Fitting a nanobody to an acidic patch on an acyl carrier protein

The target, an acyl carrier protein from Streptomyces, offers a site crowded with carboxylates beside a partly nonpolar helix face. A binder must strip water from both kinds of surface and supply something in return. The structures and binding effects here are all computed predictions, not measurements.

Target: MPEQEILDRLAELIREQTEFTGAITADTAFRRDLDMDSLSTVELISATERVFDVLIPYEELDDFGSVGELAGYVAKLRTG

Starting nanobody: QVQLQESGGGLVQAGGSLRLSCAASGSISGSRRTTWYRQAPGKQREWVATMFSNGILVYASSVEGRFTLSRDNAKNTVYLQMNSLKPEDTAVYYCNLRNSGAEYWGQGTQVTVSS

Here is the predicted structure of the unmutated complex.
Amino acid sequence: MPEQEILDRLAELIREQTEFTGAITADTAFRRDLDMDSLSTVELISATERVFDVLIPYEELDDFGSVGELAGYVAKLRTG
Amino acid sequence: QVQLQESGGGLVQAGGSLRLSCAASGSISGSRRTTWYRQAPGKQREWVATMFSNGILVYASSVEGRFTLSRDNAKNTVYLQMNSLKPEDTAVYYCNLRNSGAEYWGQGTQVTVSS
Repeated sequence: MPEQEILDRLAELIREQTEFTGAITADTAFRRDLDMDSLSTVELISATERVFDVLIPYEELDDFGSVGELAGYVAKLRTG
Repeated sequence: QVQLQESGGGLVQAGGSLRLSCAASGSISGSRRTTWYRQAPGKQREWVATMFSNGILVYASSVEGRFTLSRDNAKNTVYLQMNSLKPEDTAVYYCNLRNSGAEYWGQGTQVTVSS
């Protein structure tokens, strides 16, 4: 699955969870731009695991900075 | 009480290369994630690349294929090798370390790419 497709799907999940309506790009920051706290971020990552059928190690769960960082990580898990 | 020091920035002509270093001092235990960001004047900080604790490397599409992360664990240092530099890579580069729930930032190192 191309990384852009993963990013687009993450944007859909983010809009469902946060009601955010602005543009979501690889540079979009979870805290700065989406005002997500640690709990919200963990909820998104759990949904991401289910949608993409990947397992994200729990030490990484609430530390992603941007949507692009998460999309790239998921892409690597799916191809690796 | 971790401190990060970036180094390796400078002035380089387009097509050139630089290697940035992010050296960590102080007590580091457990897993760690090192991320490079950059910020050009008047622009938002931009994600560049991340080395995850499990060794997975991810890059922003604008730098993939040109920038490479590596690590020297004996020196607690992560490197960003930047090849085929373009004027649009001009920015202050910051390293960020996440270690067991704590976040640390370096002061930044200037990279200027002239045409």

Numbering runs sequentially along each chain, following no antibody scheme. Every replacement is in the nanobody, and each mutant is made from and compared with the incumbent, the best design so far.

1. In CDR2, Ile56 rests against the target's Tyr73, Lys76 and Leu77, and the backbone of Leu57 hydrogen-bonds to Lys76. Is p.Ile56Pro + p.Leu57Phe an improvement? No, it is predicted to be a large step backward, with no dependable binding pose. Proline at 56 may distort the loop, though the replacements cannot be judged separately.

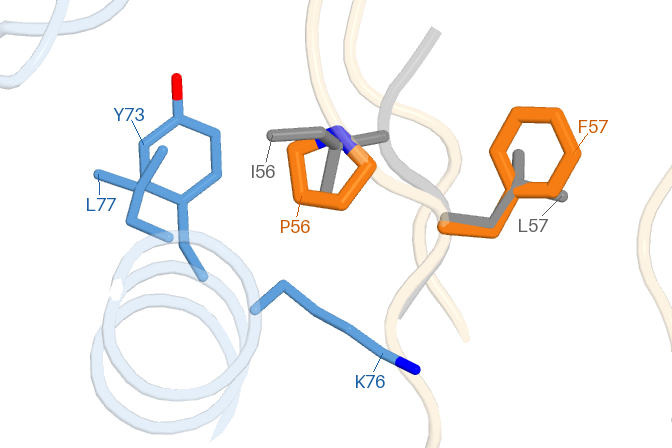
Close-up of p.Ile56Pro + p.Leu57Phe with target Tyr73, Lys76 and Leu77, showing old side chains in gray, new ones in orange and target residues in blue. These views use one predicted model apiece and draw its polar contacts as dashes; the text counts only contacts that most of the models share.

2. Arg33 in CDR1 forms a salt bridge with the target's Glu60 and hydrogen-bonds to the backbone of Glu60 and Asp63; Ile56 still lies by target Tyr73. Does p.Arg33Val + p.Ile56Tyr gain or lose affinity? It is predicted to lose. Tyr56 keeps isoleucine's neighbours, but Val33 merely leans on Asp63, so the missing positive charge is the likelier cause.

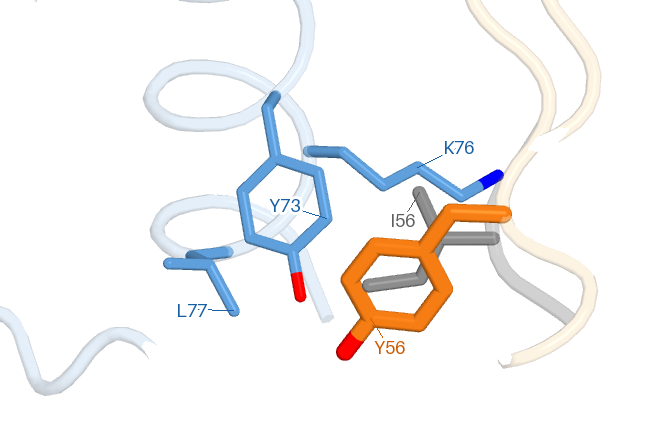
Close-up of p.Ile56Tyr with target Tyr73, Lys76 and Leu77.

3. Ser31 touches the target's Glu59, Phe52 nestles among its Glu60, Phe64, Glu69 and Tyr73, and Arg98 in CDR3 pairs with its Asp63. Would p.Ser31Thr + p.Phe52Ile + p.Arg98Ile be a step backward? Yes, predicted binding worsens greatly, and the pose becomes uncertain. An aromatic ring and a salt bridge go together, and either loss could be responsible.

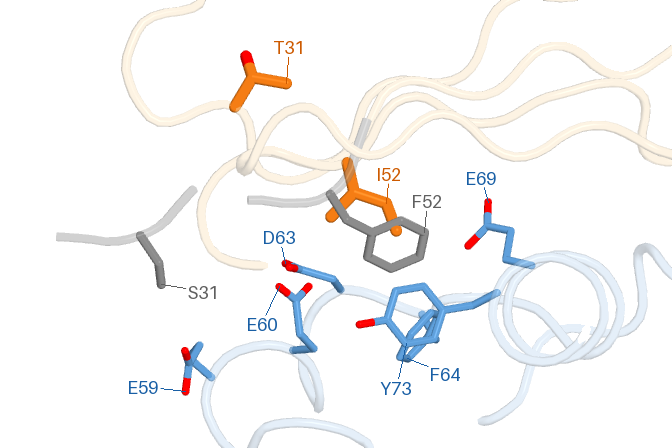
Close-up of p.Phe52Ile + p.Ser31Thr with target residues including Glu59, Glu60, Phe64 and Tyr73.

4. Arg33 and the CDR2 residue Ser53 both engage the target's Glu60, the serine through side-chain and backbone hydrogen bonds. Is p.Arg33Lys + p.Ser53Lys predicted to improve on the incumbent? Yes, and both replacements are carried forward. Lys33 forms a salt bridge with target Glu69 and still holds the Asp63 backbone, while Lys53 keeps the backbone bond to Glu60 and pairs with Asp63. Spreading more positive charge across the acidic patch probably helps.

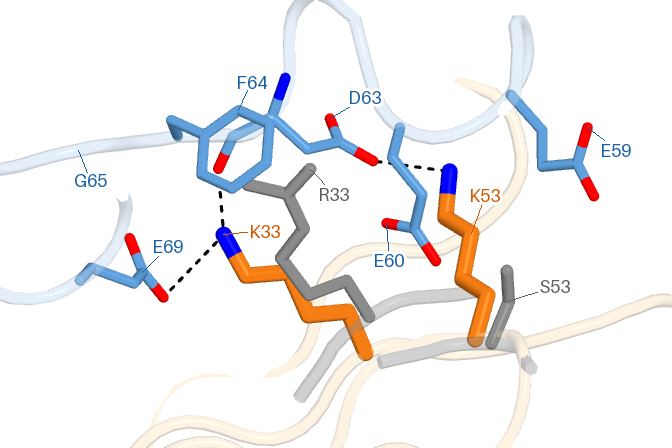
Close-up of p.Arg33Lys + p.Ser53Lys with target residues including Glu60, Asp63 and Glu69.

5. Lys53 now lies along the target's Glu60 and reaches its Asp63. Does p.Lys53Arg compromise binding? No, in the model it matches the incumbent, which stays. Arginine adds a salt bridge to Glu60 and a hydrogen bond to the target's Glu59 backbone to no net benefit, suggesting that either long cation will serve.

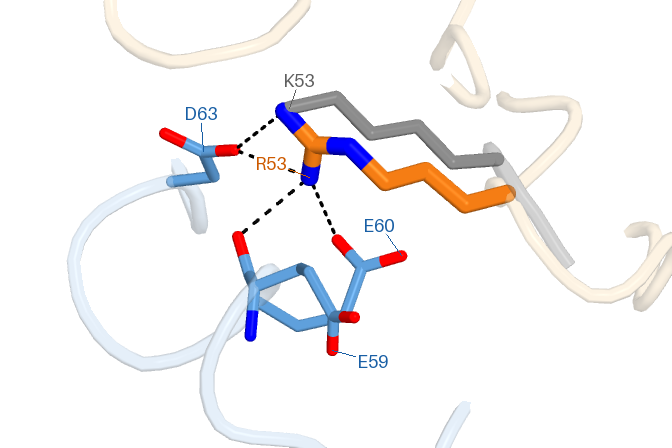
Close-up of p.Lys53Arg with target Glu59, Glu60 and Asp63.

6. Val58 in CDR2 sits against the target's helical Gly72. Is p.Val58Asn an improvement? No, predicted binding falls sharply and no reliable pose emerges. Glycine leaves a shallow space on a helix that a small nonpolar group can fill, whereas an amide would presumably give up water there without a good partner.

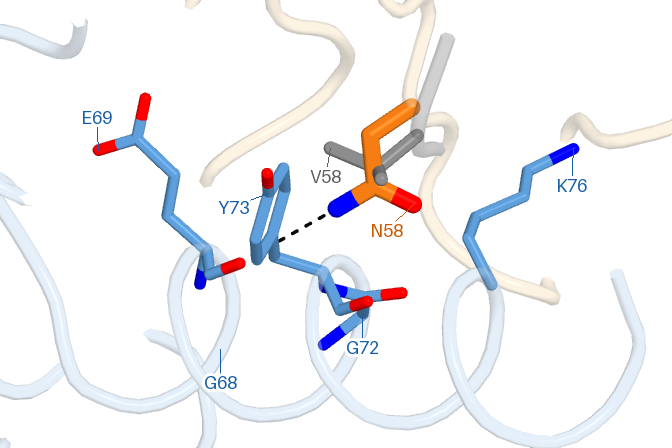
Close-up of p.Val58Asn with target residues including Gly68, Gly72 and Tyr73.

7. Within CDR2, Thr50 hydrogen-bonds to the target's Glu69 and Asn54 to its Tyr73, while Ile56 touches Tyr73 and Lys76. Does p.Thr50Pro + p.Asn54Asp + p.Ile56Thr gain or lose affinity? It gains predicted affinity and becomes the incumbent. Pro50 touches Glu69 without the hydrogen bond, and Thr56 keeps isoleucine's partners. Asp54 retains the bond to Tyr73, presses against that residue and adds a backbone bond to target Glu60, despite their like charges. The nanobody's Arg32 takes up a salt bridge with target Asp63 as Lys53 lets go. The loop may be better seated, but this mutant cannot apportion credit.

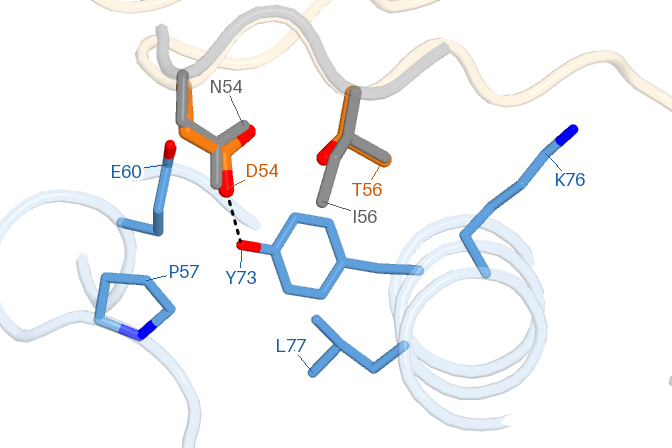
Close-up of p.Asn54Asp + p.Ile56Thr with target residues including Glu60, Tyr73 and Lys76.

8. Asn99 in CDR3 has no lasting contact with the target. Would p.Asn99Thr be a step backward? No, the prediction is more like standing still, and Asn99 stays. Threonine makes no lasting contact either, which probably explains the indifference.

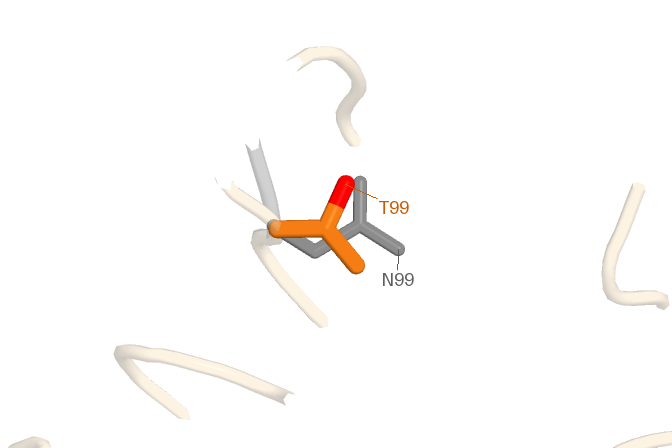
Close-up of p.Asn99Thr, with no target residue near enough to draw.

9. The nanobody's Arg32, in CDR1, lies against the target's Asp63 in a salt bridge. Is p.Arg32Asn predicted to improve on the incumbent? Yes, and it is kept. Asn32 has no persistent target contact, but Lys53 now hydrogen-bonds to the target's Glu59 backbone, lies along Glu60, and pairs with Asp62 and Asp63. Perhaps the arginine was competing with a better-placed cation.

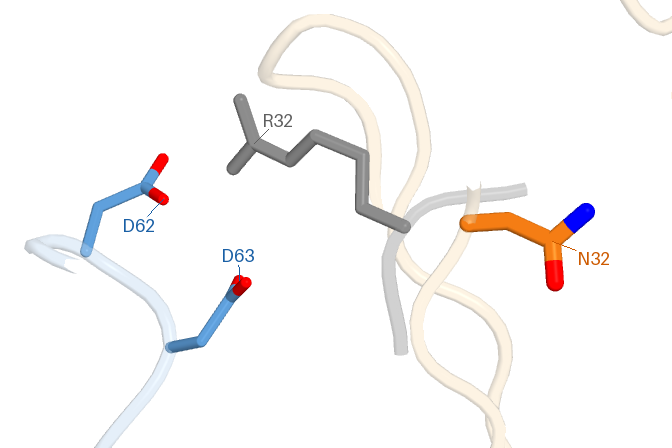
Close-up of p.Arg32Asn with target Asp62 and Asp63.

10. Leu57 by now only grazes the target's Lys76. Does p.Leu57Val compromise binding? No, predicted binding matches the incumbent's, and leucine stays. Valine is equally peripheral, so side-chain size seems to matter little.

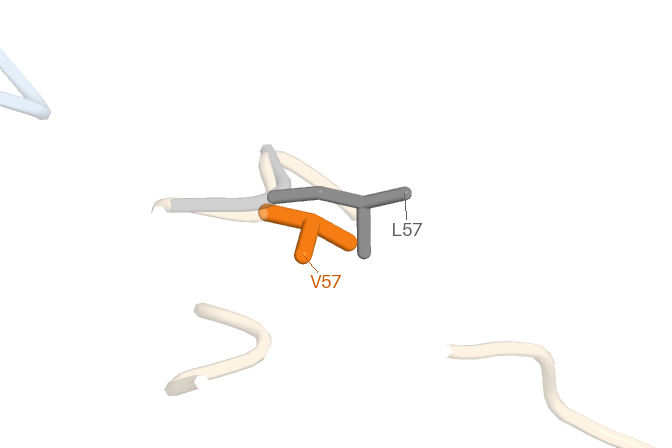
Close-up of p.Leu57Val, with no target residue near enough to draw.

11. Lys53 pairs with the target's Asp62 and Asp63, while Asp54 bonds to its Glu60 and Tyr73. Is p.Lys53Ser + p.Asp54Glu an improvement? No, it is a large predicted setback. Ser53 hydrogen-bonds to Glu60 but forms no salt bridge. Glu54 still holds Tyr73, yet loses the backbone bond to Glu60 and crowds against that acid. Removing a cation while lengthening an anion probably suits this patch poorly.

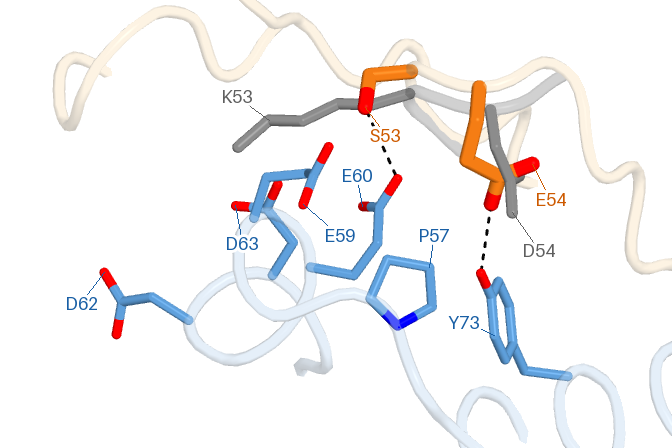
Close-up of p.Lys53Ser + p.Asp54Glu with target residues including Glu60, Asp62, Asp63 and Tyr73.

12. Asp54 holds the target's Tyr73 while sitting near the like charge of its Glu60. Does p.Asp54Asn gain or lose affinity? It loses, the model predicts. Asparagine keeps the hydrogen bonds but fits less closely against Tyr73, and Lys53 loses its salt bridge to target Asp62. Aspartate may accept tyrosine's hydrogen bond more strongly or help position the lysine, outweighing the repulsion.

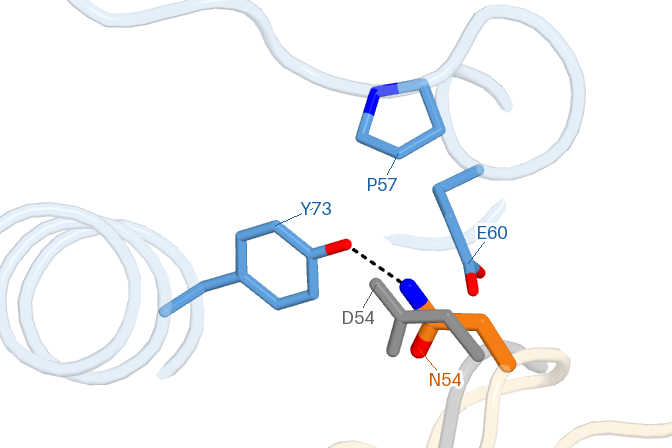
Close-up of p.Asp54Asn with target Pro57, Glu60 and Tyr73.

13. Leu57 remains at the fringe, brushing the target's Lys76. Would p.Leu57Pro be a step backward? No, predicted binding holds level, and the incumbent stays. Proline is just as marginal a contact. The nanobody's framework residues Gln44 and Arg45 release the target's Arg32, apparently at little cost.

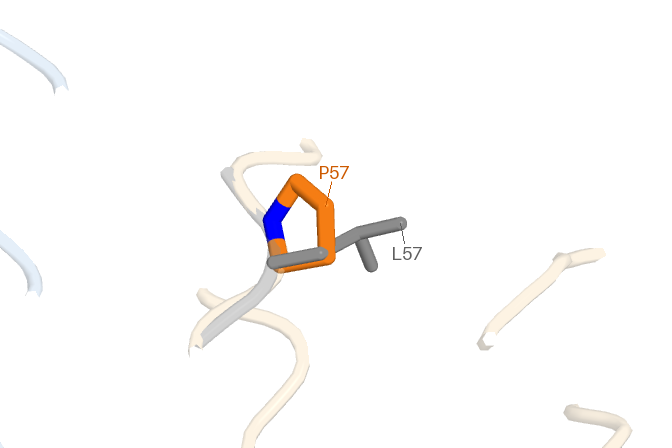
Close-up of p.Leu57Pro, with no target residue near enough to draw.

14. Thr56 rests on the target's Tyr73 and Lys76. Is p.Thr56Val predicted to improve on the incumbent? No, they are roughly equal, and threonine stays. Valine has nearly the same shape and touches the same residues, so the hydroxyl appears dispensable.

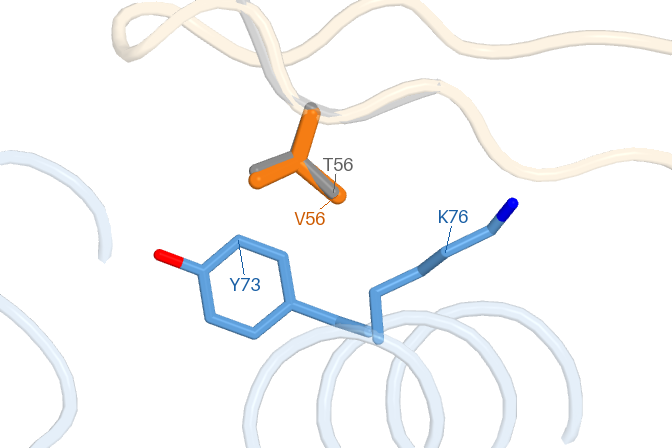
Close-up of p.Thr56Val with target Tyr73 and Lys76.

15. Phe52 contacts the target's Glu60, Asp63, Phe64 and Tyr73, Lys53 pairs with its Asp62 and Asp63, and Leu57 skims its Lys76. Does p.Phe52Tyr + p.Lys53Leu + p.Leu57Ile compromise binding? Yes, severely, according to the prediction. Tyr52 keeps the ring's contacts and adds a hydrogen bond to target Glu69, and Ile57 stays peripheral. Leu53 lies against target Glu59 and Glu60 but cannot form salt bridges. That loss is the likeliest cause, though the tyrosine may contribute.

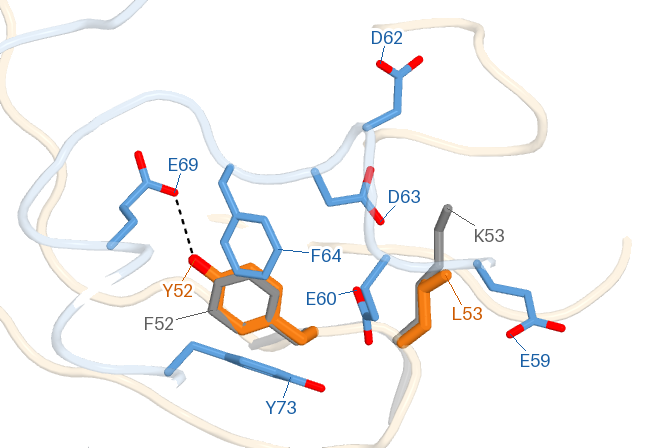
Close-up of p.Phe52Tyr + p.Lys53Leu with target residues including Asp62, Asp63, Phe64 and Glu69.

16. Pro50 touches the target's Glu69, Phe52 sits by its Phe64 and Tyr73, and Val58 covers its Gly72. Is p.Pro50Val + p.Phe52Leu + p.Val58Ile an improvement? No, it is predicted to be far worse, and the model finds no trustworthy pose. All the replacements are nonpolar, which suggests that shape matters here, although none is tested alone.

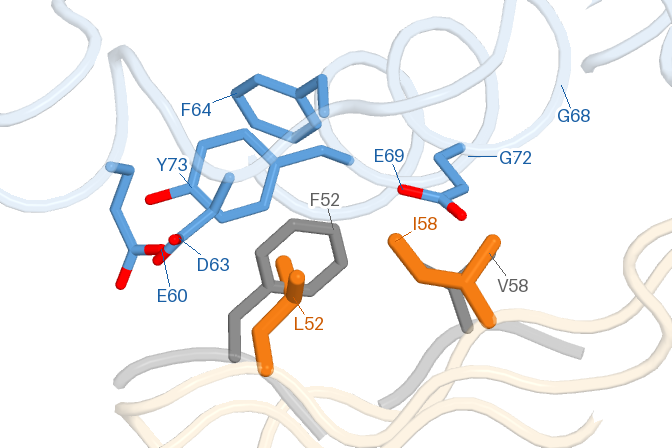
Close-up of p.Phe52Leu + p.Val58Ile with target residues including Phe64, Gly72 and Tyr73.

The best design is therefore mutant 9, carrying p.Arg32Asn + p.Arg33Lys + p.Thr50Pro + p.Ser53Lys + p.Asn54Asp + p.Ile56Thr. It is predicted to bind far better than the starting nanobody, through a confidently modelled interface.

Final nanobody: QVQLQESGGGLVQAGGSLRLSCAASGSISGSNKTTWYRQAPGKQREWVAPMFKDGTLVYASSVEGRFTLSRDNAKNTVYLQMNSLKPEDTAVYYCNLRNSGAEYWGQGTQVTVSS

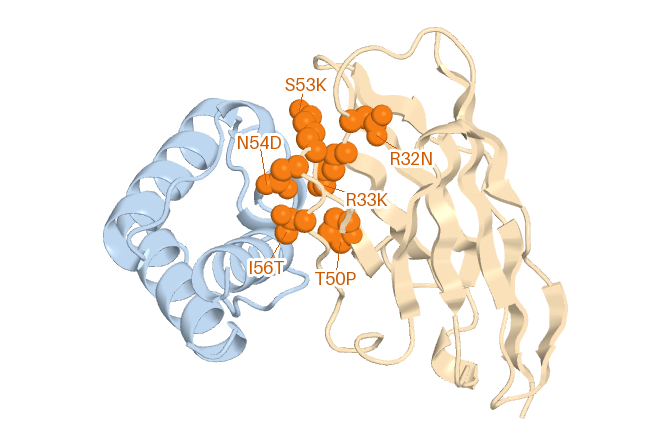
The whole final complex, with the target pale blue, the binder pale orange and side chains that differ from the start as orange spheres.

Against the target's acidic patch, the predictions favor well-placed cations: Lys33 facing Glu69, lysine or arginine at 53 facing Glu60 to Asp63, and Arg98 facing Asp62 and Asp63. Charge alone is not the rule, since the nanobody fares better with asparagine than arginine at 32, and with aspartate than asparagine at 54, beside target Tyr73.

Around the target's helix, they favor a close fit: Phe52 against target Phe64 and Tyr73, Val58 over target Gly72, and a compact threonine or valine at 56. Pro50 and the framework's Trp47 lie against target Glu69, though neither is tested alone. Nanobody positions 57 and 99 look tolerant.

The predictions argue against a polar amide at 58 and against giving up the cations at 33 or 53 or the phenylalanine at 52. The last three warnings rest on mutants with several replacements, as do the cautions against proline at 56, glutamate at 54 and losing Arg98.